# Reading a minibinder interface on a DUF5678 domain-containing protein

The surface this minibinder covers on its target, a DUF5678 domain-containing protein, is a largely hydrophobic patch bordered by charged residues. It is built from a helix near the start of the chain, a strand, and a short helix further along, together with neighbouring loops. The binder, 85 residues long, lays its second and third helices across the patch.

Target sequence: MNDDDRWIVEHFEELVDTYGGSYIAVVDGRIFVGDDPKEVEDEALIKHPGKKPSVLRVPREEDIVCLL

Starting binder sequence: HNVYDFIEENYSPEAQLIFLIMQDFFFKGRSKKAKAILQFHMREMKNGPDEVLQLLDHMELDASPKEKRVIKSMKKLVEKFKALN

Here is the predicted structure of the unmutated complex.
């Protein structure tokens, strides 16, 4: 598990609250957000060449409704 | 051979990330959220259900009796999805 993946795991609930329904690319603690996974990945690669971004479609809260 | 090594060895990067999120919720005792993440993954990623059952078997090796009951319910979710697909 790389550092960007670990960061996403540790902040997942915040990401759902902030970016639910969008795509994110995370690299070196920087977040790139958009509606298209290729666009966010490409933007991250331009700004951080040579590093593979962690790309995720962030679920909306309703996609992961927990009937606690 | 721990569950994180199994995830890294057996899944695509996007699938690995979702399972890492599910694992984090599960081992922090947030079992209902972990199940919700698993269900989301089963609908979105279409990974083979047998690999998911194998992941759950790895989780069970270090699980408490309470956690094993949660894993049993997770296995039921996967088996239900497998029967539909």
């Amino acid at each position: 598990m790389n550092d960007d993946d670990r960061w996403i795991v540790e902040h997942f609930e915040e990401l759902v609250d902030t970016y639910g329904g969008s795509y994110i690319a995370v690299v070196d603690g920087r977040i790139f957000v958009g509606d298209d996974p290729k666009e966010v990945e490409d933007e991250a690669l331009i700004k951080h060449p040579g590093k593979k971004p962690s790309v995720l479609r962030v679920p909306r809260e309703e996609d992961i409704v927990c009937l606690l | 051979h721990n569950v994180y090594d199994f995830i890294e060895e057996n899944y695509s990067p996007e699938a690995q990330l979702i399972f890492l999120i599910m694992q984090d919720f599960f081992f922090k005792g947030r079992s209902k959220k972990a199940k919700a993440i698993l269900q989301f993954h089963m609908r979105e990623m279409k990974n083979g259900p047998d690999e998911v059952l194998q992941l759950l078997d790895h989780m069970e090796l270090d699980a408490s009796p309470k956690e094993k009951r949660v894993i049993k319910s997770m296995k039921k979710l996967v088996e239900k999805f497998k029967a539909l697909n």

Binder helix 2 meets the target's early helix, including Ile8, Val9 and Phe12, and reaches Leu56 on the strand. Binder helix 3 rests against target Phe12, Pro59, Asp63 and Ile64. Salt bridges join binder Arg30, Lys33 and Glu44 to target Glu13, Glu61 and Arg57, respectively.

Each design below makes one mutation in the best binder so far, called the template, and is compared with it. All structures and binding effects are computed, and only experiments could confirm them.

## 1. F25S

Binder Phe25, on helix 2, lies against target Phe12 and Glu13. With serine in its place, predicted affinity is lower, and the starting sequence remains the template.

Ser25 makes no lasting contact, probably because it is too short to span the gap the ring filled. Binder Lys33 also switches from target Glu61 to Glu13, and binder Ile37 loses target Ile64.

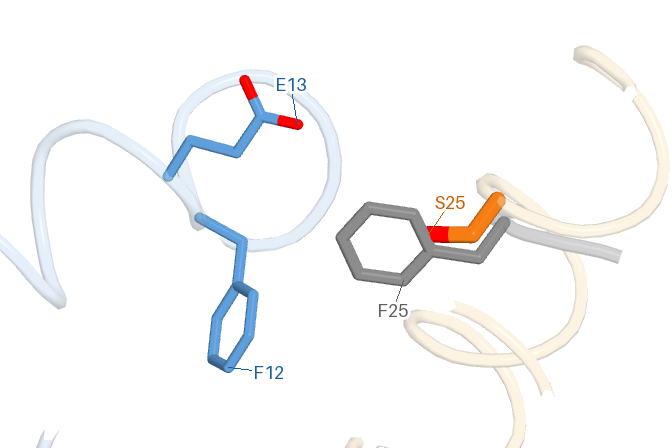
F25S beside target Phe12 and Glu13, with the old side chain in gray, the new one in orange and target residues in blue. The close-ups each come from a single predicted structure, whose polar contacts are dashed; some don't hold up in repeat predictions, and the text doesn't count them.

## 2. L17Y

Leu17, also on binder helix 2, nestles among target Asp5, Ile8 and Leu56, touching both helix and strand. Changing it to tyrosine is predicted to weaken binding greatly.

The model cannot place this binder reliably, so there are no new contacts to interpret. A plausible explanation is that the ring is too bulky for the space.

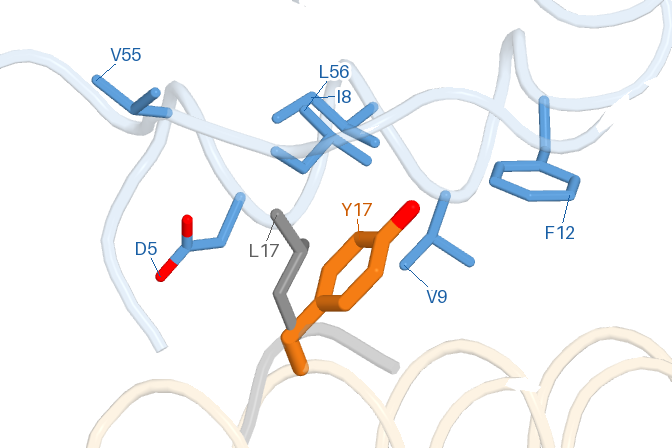
L17Y among target Asp5, Ile8 and Leu56.

## 3. L17E

Glutamate now replaces binder Leu17, bringing a negative charge to the site bounded by target Asp5, Ile8 and Leu56. Computed binding goes down sharply.

No dependable bound arrangement emerges. Burying a carboxylate among hydrophobic groups means stripping away its water, and the nearby target Asp5 may add repulsion.

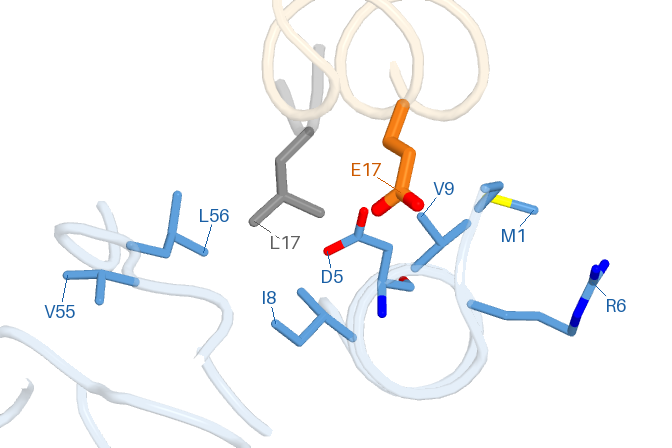
L17E, overlaid on the template's pose, with target Asp5, Ile8 and Leu56.

## 4. I21N

One helical turn along, binder Ile21 touches target Val9 and Phe12. This design substitutes asparagine and is much less likely to bind, by the model.

Its position on the target is uncertain. An amide needs hydrogen-bond partners, which those two hydrocarbon side chains cannot supply, so polarity is a likely cause.

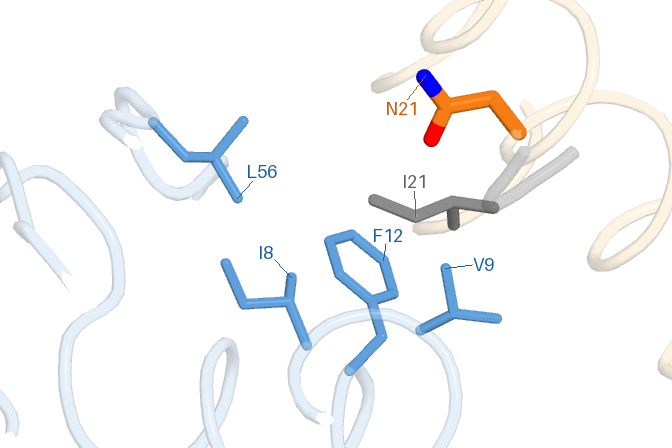
I21N, overlaid on the template's pose, near target Val9 and Phe12.

## 5. L17N

Asparagine, neutral and close to leucine in size, takes the place of binder Leu17 against target Asp5, Ile8 and Leu56. The predicted effect is strongly negative.

Again the complex is poorly defined. With tyrosine, glutamate and asparagine all faring badly, the site appears to call for a side chain that is both nonpolar and moderate in size.

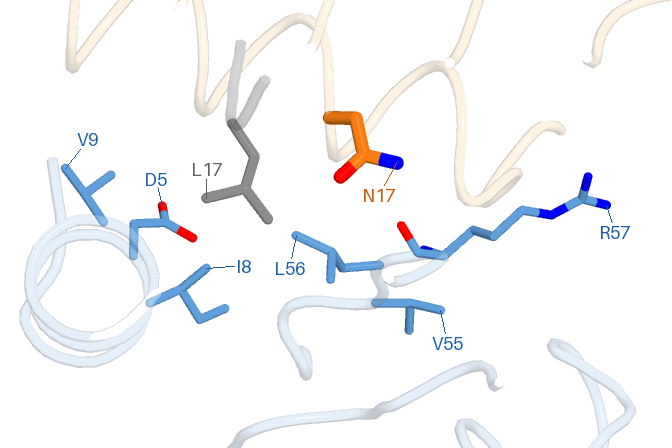
L17N with target Asp5, Ile8, Val55 and Leu56.

## 6. A36G

On binder helix 3, Ala36 rests against target Ile64, and mutation to glycine removes its methyl group. Predicted affinity is higher, and this design becomes the template.

Gly36 only grazes target Asp63, Ile64 and Cys66, but contacts appear elsewhere. Binder Lys35 meets target Cys66, binder Gln39 hydrogen-bonds to the backbone of target Val65, and Leu77 on binder helix 5 reaches target Leu68. Glycine usually costs a helix some stability, yet here the extra room may let the target's C-terminal tail settle closer.

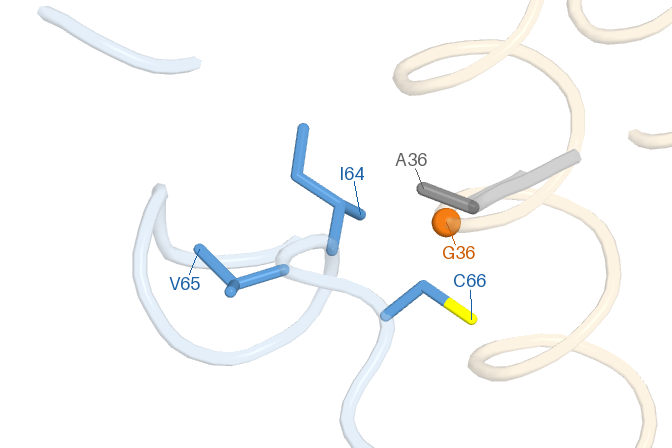
A36G next to target Ile64, Val65 and Cys66.

## 7. K33V

In the template, which now carries Gly36, Lys33 on binder helix 3 forms a salt bridge with target Glu61. When it becomes valine, computed binding goes down.

Val33 just brushes target Ile64 and has no charge to offer, which probably accounts for part of the loss. Binder Ile37, Gln39 and Leu77 also let go of target Ile64, Val65 and Leu68, respectively.

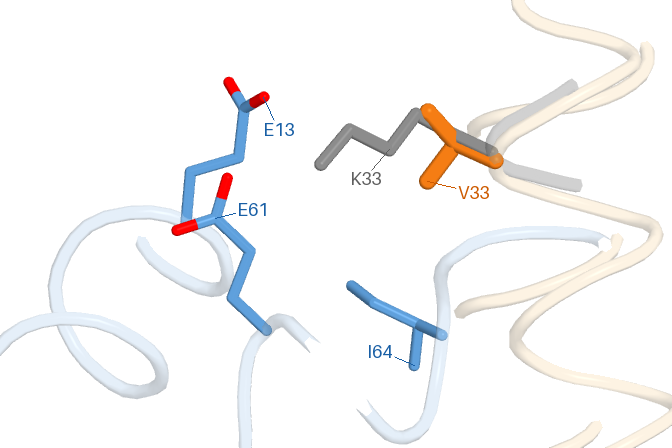
K33V with target Glu13, Glu61 and Ile64.

## 8. G36Y

Binder Gly36, in light contact with target Asp63, Ile64 and Cys66, is exchanged for tyrosine. Predicted affinity is far lower.

The model finds no convincing way to dock the design. If removing a methyl group helps by making room for the target, a large aromatic ring would be expected to block that same approach.

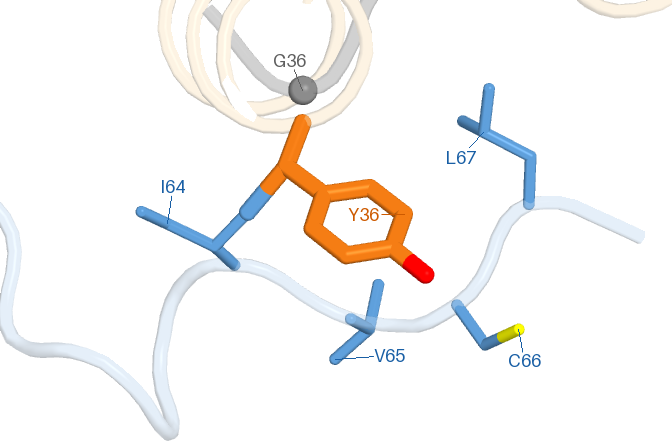
G36Y beside target Ile64, Val65, Cys66 and Leu67.

## 9. E44L

Glu44 on binder helix 3 both lies along target Arg57 and forms a salt bridge with it. Substituting leucine has a large negative effect on predicted binding.

Leu44 still touches the arginine, but the charge pair is gone and the binder shifts. Binder Ile18 loses target Leu56, and binder Gln39 loses its hydrogen bond to target Val65. The salt bridge may hold the helices in register in a way that packing alone cannot.

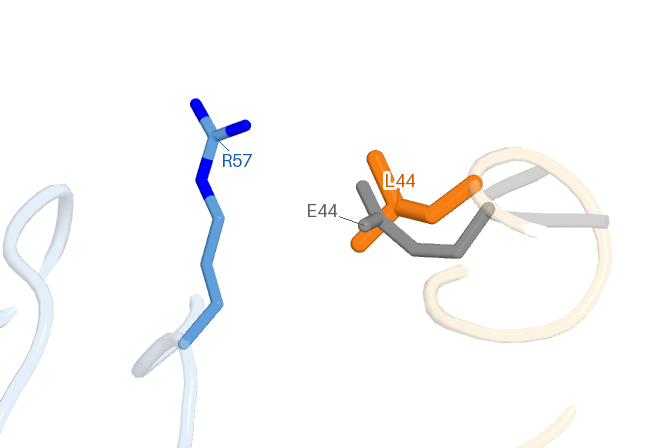
E44L facing target Arg57.

## 10. F25I

Isoleucine, hydrophobic but not aromatic, replaces binder Phe25, the partner of target Phe12 and Glu13. The mutation is predicted to weaken binding.

Ile25 finds no stable partner, and the binder moves. Its Tyr4, Gln16 and Phe19 gather at target Met1, while its Leu17 leaves target Asp5, Ile8 and Leu56. Taken with the serine design, this suggests that the ring's reach and flat shape matter beyond simple hydrophobicity.

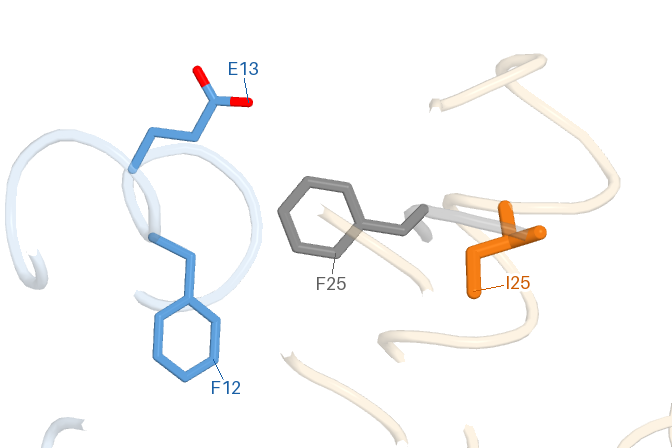
F25I near target Phe12 and Glu13.

## 11. G36L

This design puts leucine at binder position 36, where glycine skims target Asp63, Ile64 and Cys66. By the model, it is far less likely to bind.

No trustworthy complex results. Glycine ranks above alanine here, while leucine and tyrosine both fall far below glycine, a pattern consistent with crowding even when the added group is nonpolar.

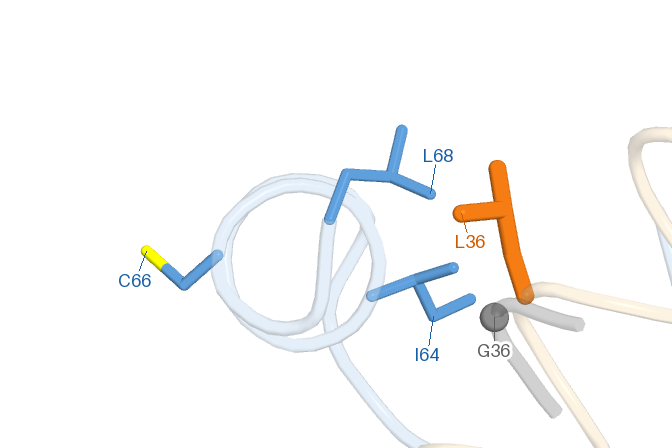
G36L with target Ile64, Cys66 and Leu68.

## 12. I37L

Ile37 on binder helix 3 spans target Phe12 and Ile64, linking the two target helices. On changing it to its isomer leucine, computed binding goes down steeply.

The binder has no well-defined placement, so contacts cannot explain the result. Because the two residues match in volume and differ in where they branch, the site may be selective for shape.

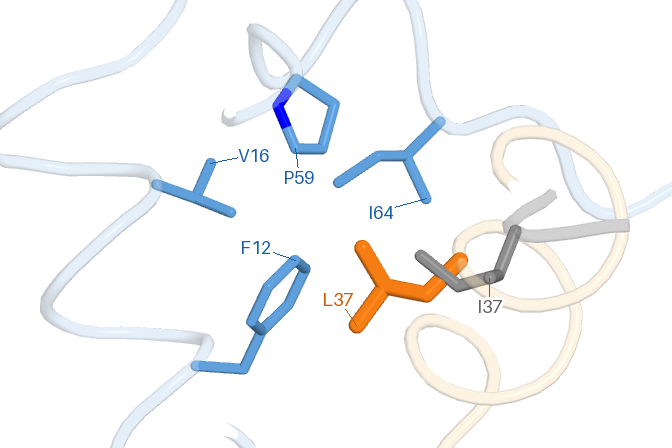
I37L amid target Phe12, Val16, Pro59 and Ile64.

## 13. K33E

Glutamate reverses the charge of binder Lys33, which pairs with target Glu61. This is predicted to weaken binding substantially.

Glu33 sits near the likewise negative target Glu13. Binder Phe25 loses its contact with that residue, and binder Gln39 no longer bonds to target Val65. Repulsion on top of a lost salt bridge would explain why glutamate costs more than neutral valine.

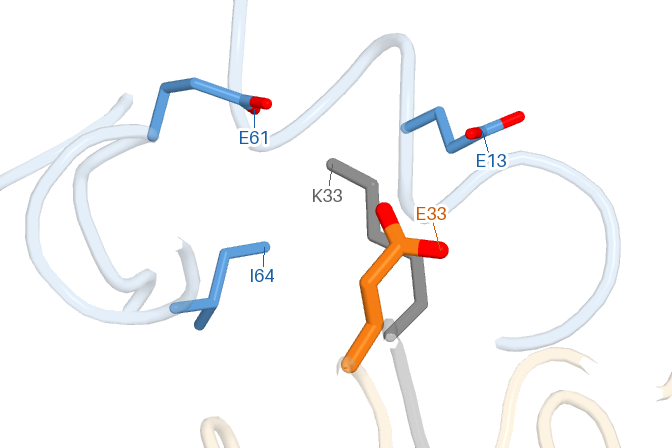
K33E with target Glu13, Glu61 and Ile64.

## 14. I21L

Binder Ile21, which sits against target Val9 and Phe12, becomes leucine. Predicted affinity is much lower.

The model does not settle on a bound position. Leucine is about as hydrophobic as isoleucine, so polarity cannot be the whole story at this site. Branching further from the backbone may put bulk where the target has no room for it.

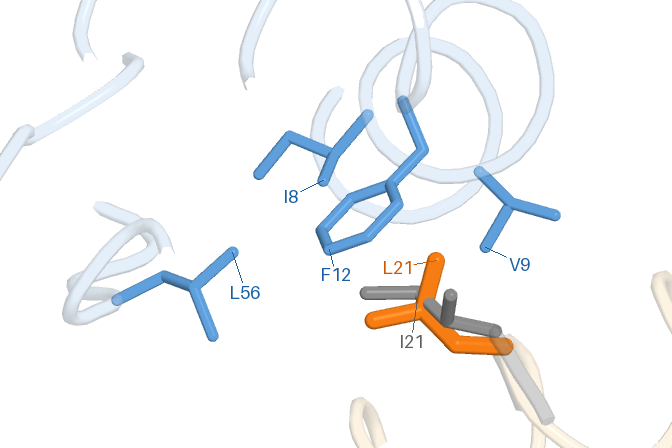
I21L beside target Ile8, Val9, Phe12 and Leu56.

## 15. L77F

Leu77 on binder helix 5 touches Leu68 at the end of the target chain. With phenylalanine there, the predicted effect is negative, and by a wide margin.

Phe77 keeps target Leu68 and adds Cys66, while binder Lys33 gains a salt bridge to target Glu13. These contacts do not explain the drop. The ring might strain the binder's own packing, but that is conjecture.

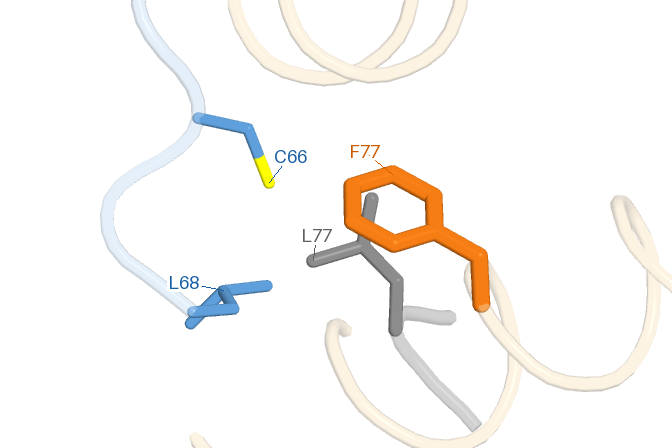
L77F next to target Cys66 and Leu68.

## 16. D24I

Asp24 on binder helix 2 leans on the hydrophobic target Val9, and this design swaps it for isoleucine. Computed binding goes down a long way.

Ile24 still touches target Val9, and the one contact lost is the distant hydrogen bond from binder Gln39 to target Val65. The size of the effect has no clear structural explanation, though the position may be exposed enough to suit a polar residue.

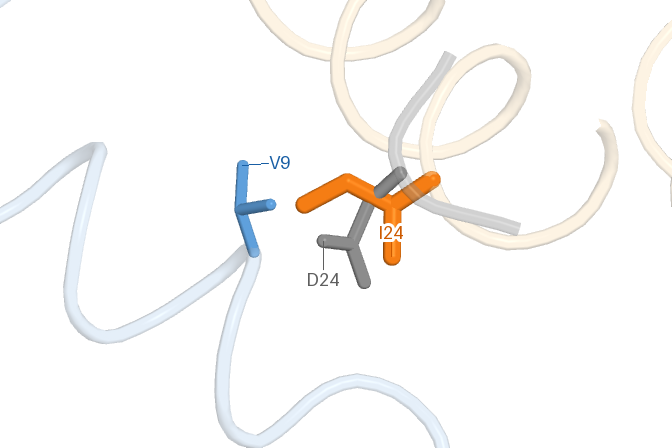
D24I facing target Val9.

## 17. L77Y

Tyrosine replaces binder Leu77, the neighbour of target Leu68. The model makes this design much less likely to bind.

It also gives no reliable picture of the complex. Both aromatic residues do poorly here, which hints that a ring fits badly, and the hydroxyl may add the cost of burying a polar group.

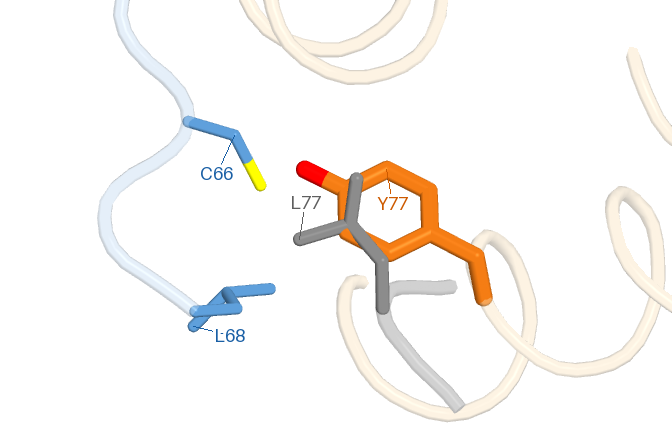
L77Y with target Cys66 and Leu68.

## 18. I21P

Proline takes the place of binder Ile21, within helix 2 and against target Val9 and Phe12. The mutation is predicted to strengthen binding greatly, and the design becomes the template.

Pro21 keeps both contacts. Binder Leu17 now also reaches target Ser54 and Val55, and binder Lys33 adds a salt bridge to target Glu13. Binder Lys35 and Gln39 give up target Cys66 and Val65, respectively.

Proline lacks a backbone amide hydrogen and often bends a helix. Its compact ring may supply nonpolar contact without asparagine's polarity or leucine's reach, while a small bend could seat helix 2 closer to the target strand.

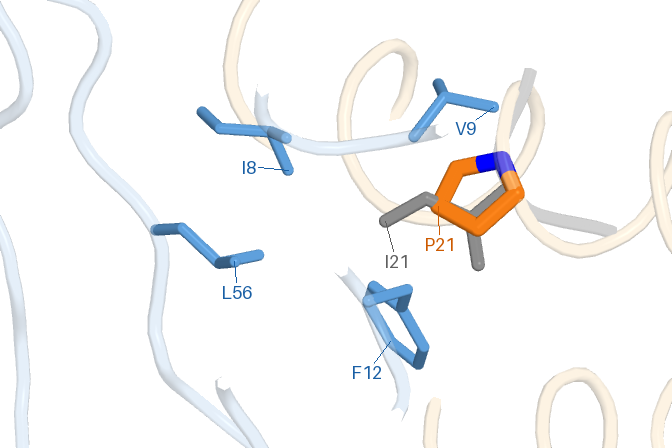
I21P among target Ile8, Val9, Phe12 and Leu56.

## The resulting design and what the target favors

The best design overall carries A36G and I21P. Its predicted affinity is far higher than that of the starting binder, and its interface is modelled with confidence.

Final binder sequence: HNVYDFIEENYSPEAQLIFLPMQDFFFKGRSKKAKGILQFHMREMKNGPDEVLQLLDHMELDASPKEKRVIKSMKKLVEKFKALN

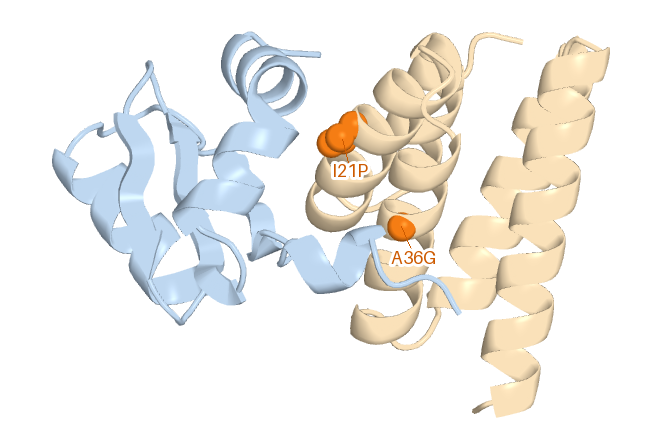
The whole final complex, with the target in pale blue, the binder in pale orange and the changes I21P and A36G as orange spheres.

The predictions favor a closely fitted hydrophobic centre. On the binder, that means leucine at 17 between the target's helix and strand, compact proline at 21 against target Val9 and Phe12, phenylalanine at 25 over target Phe12 and Glu13, and isoleucine at 37 between target Phe12 and Ile64. Around this centre they favor complementary charges, with binder Lys33 facing target Glu13 and Glu61, and binder Glu44 facing target Arg57.

They also favor room for the target's tail, with glycine at binder position 36 and leucine at 77. In the final model, binder Gln39 hydrogen-bonds to the backbone of target Cys66 and Leu68 and joins binder Lys35 against target Leu67. Binder Lys80, Phe81 and Leu84 help Leu77 surround target Leu68, although those three positions are not tested by mutation.

For predicted binding, the things to avoid on the binder are polar or oversized residues at 17, asparagine at 21, smaller side chains at 25, bulk at 36, aromatic rings at 77, isoleucine in place of Asp24, and loss of the matching charge at 33 or 44. Even exchanging isoleucine for leucine at 21 or 37 is costly in the model, so this surface appears to select for side-chain shape as well as hydrophobicity.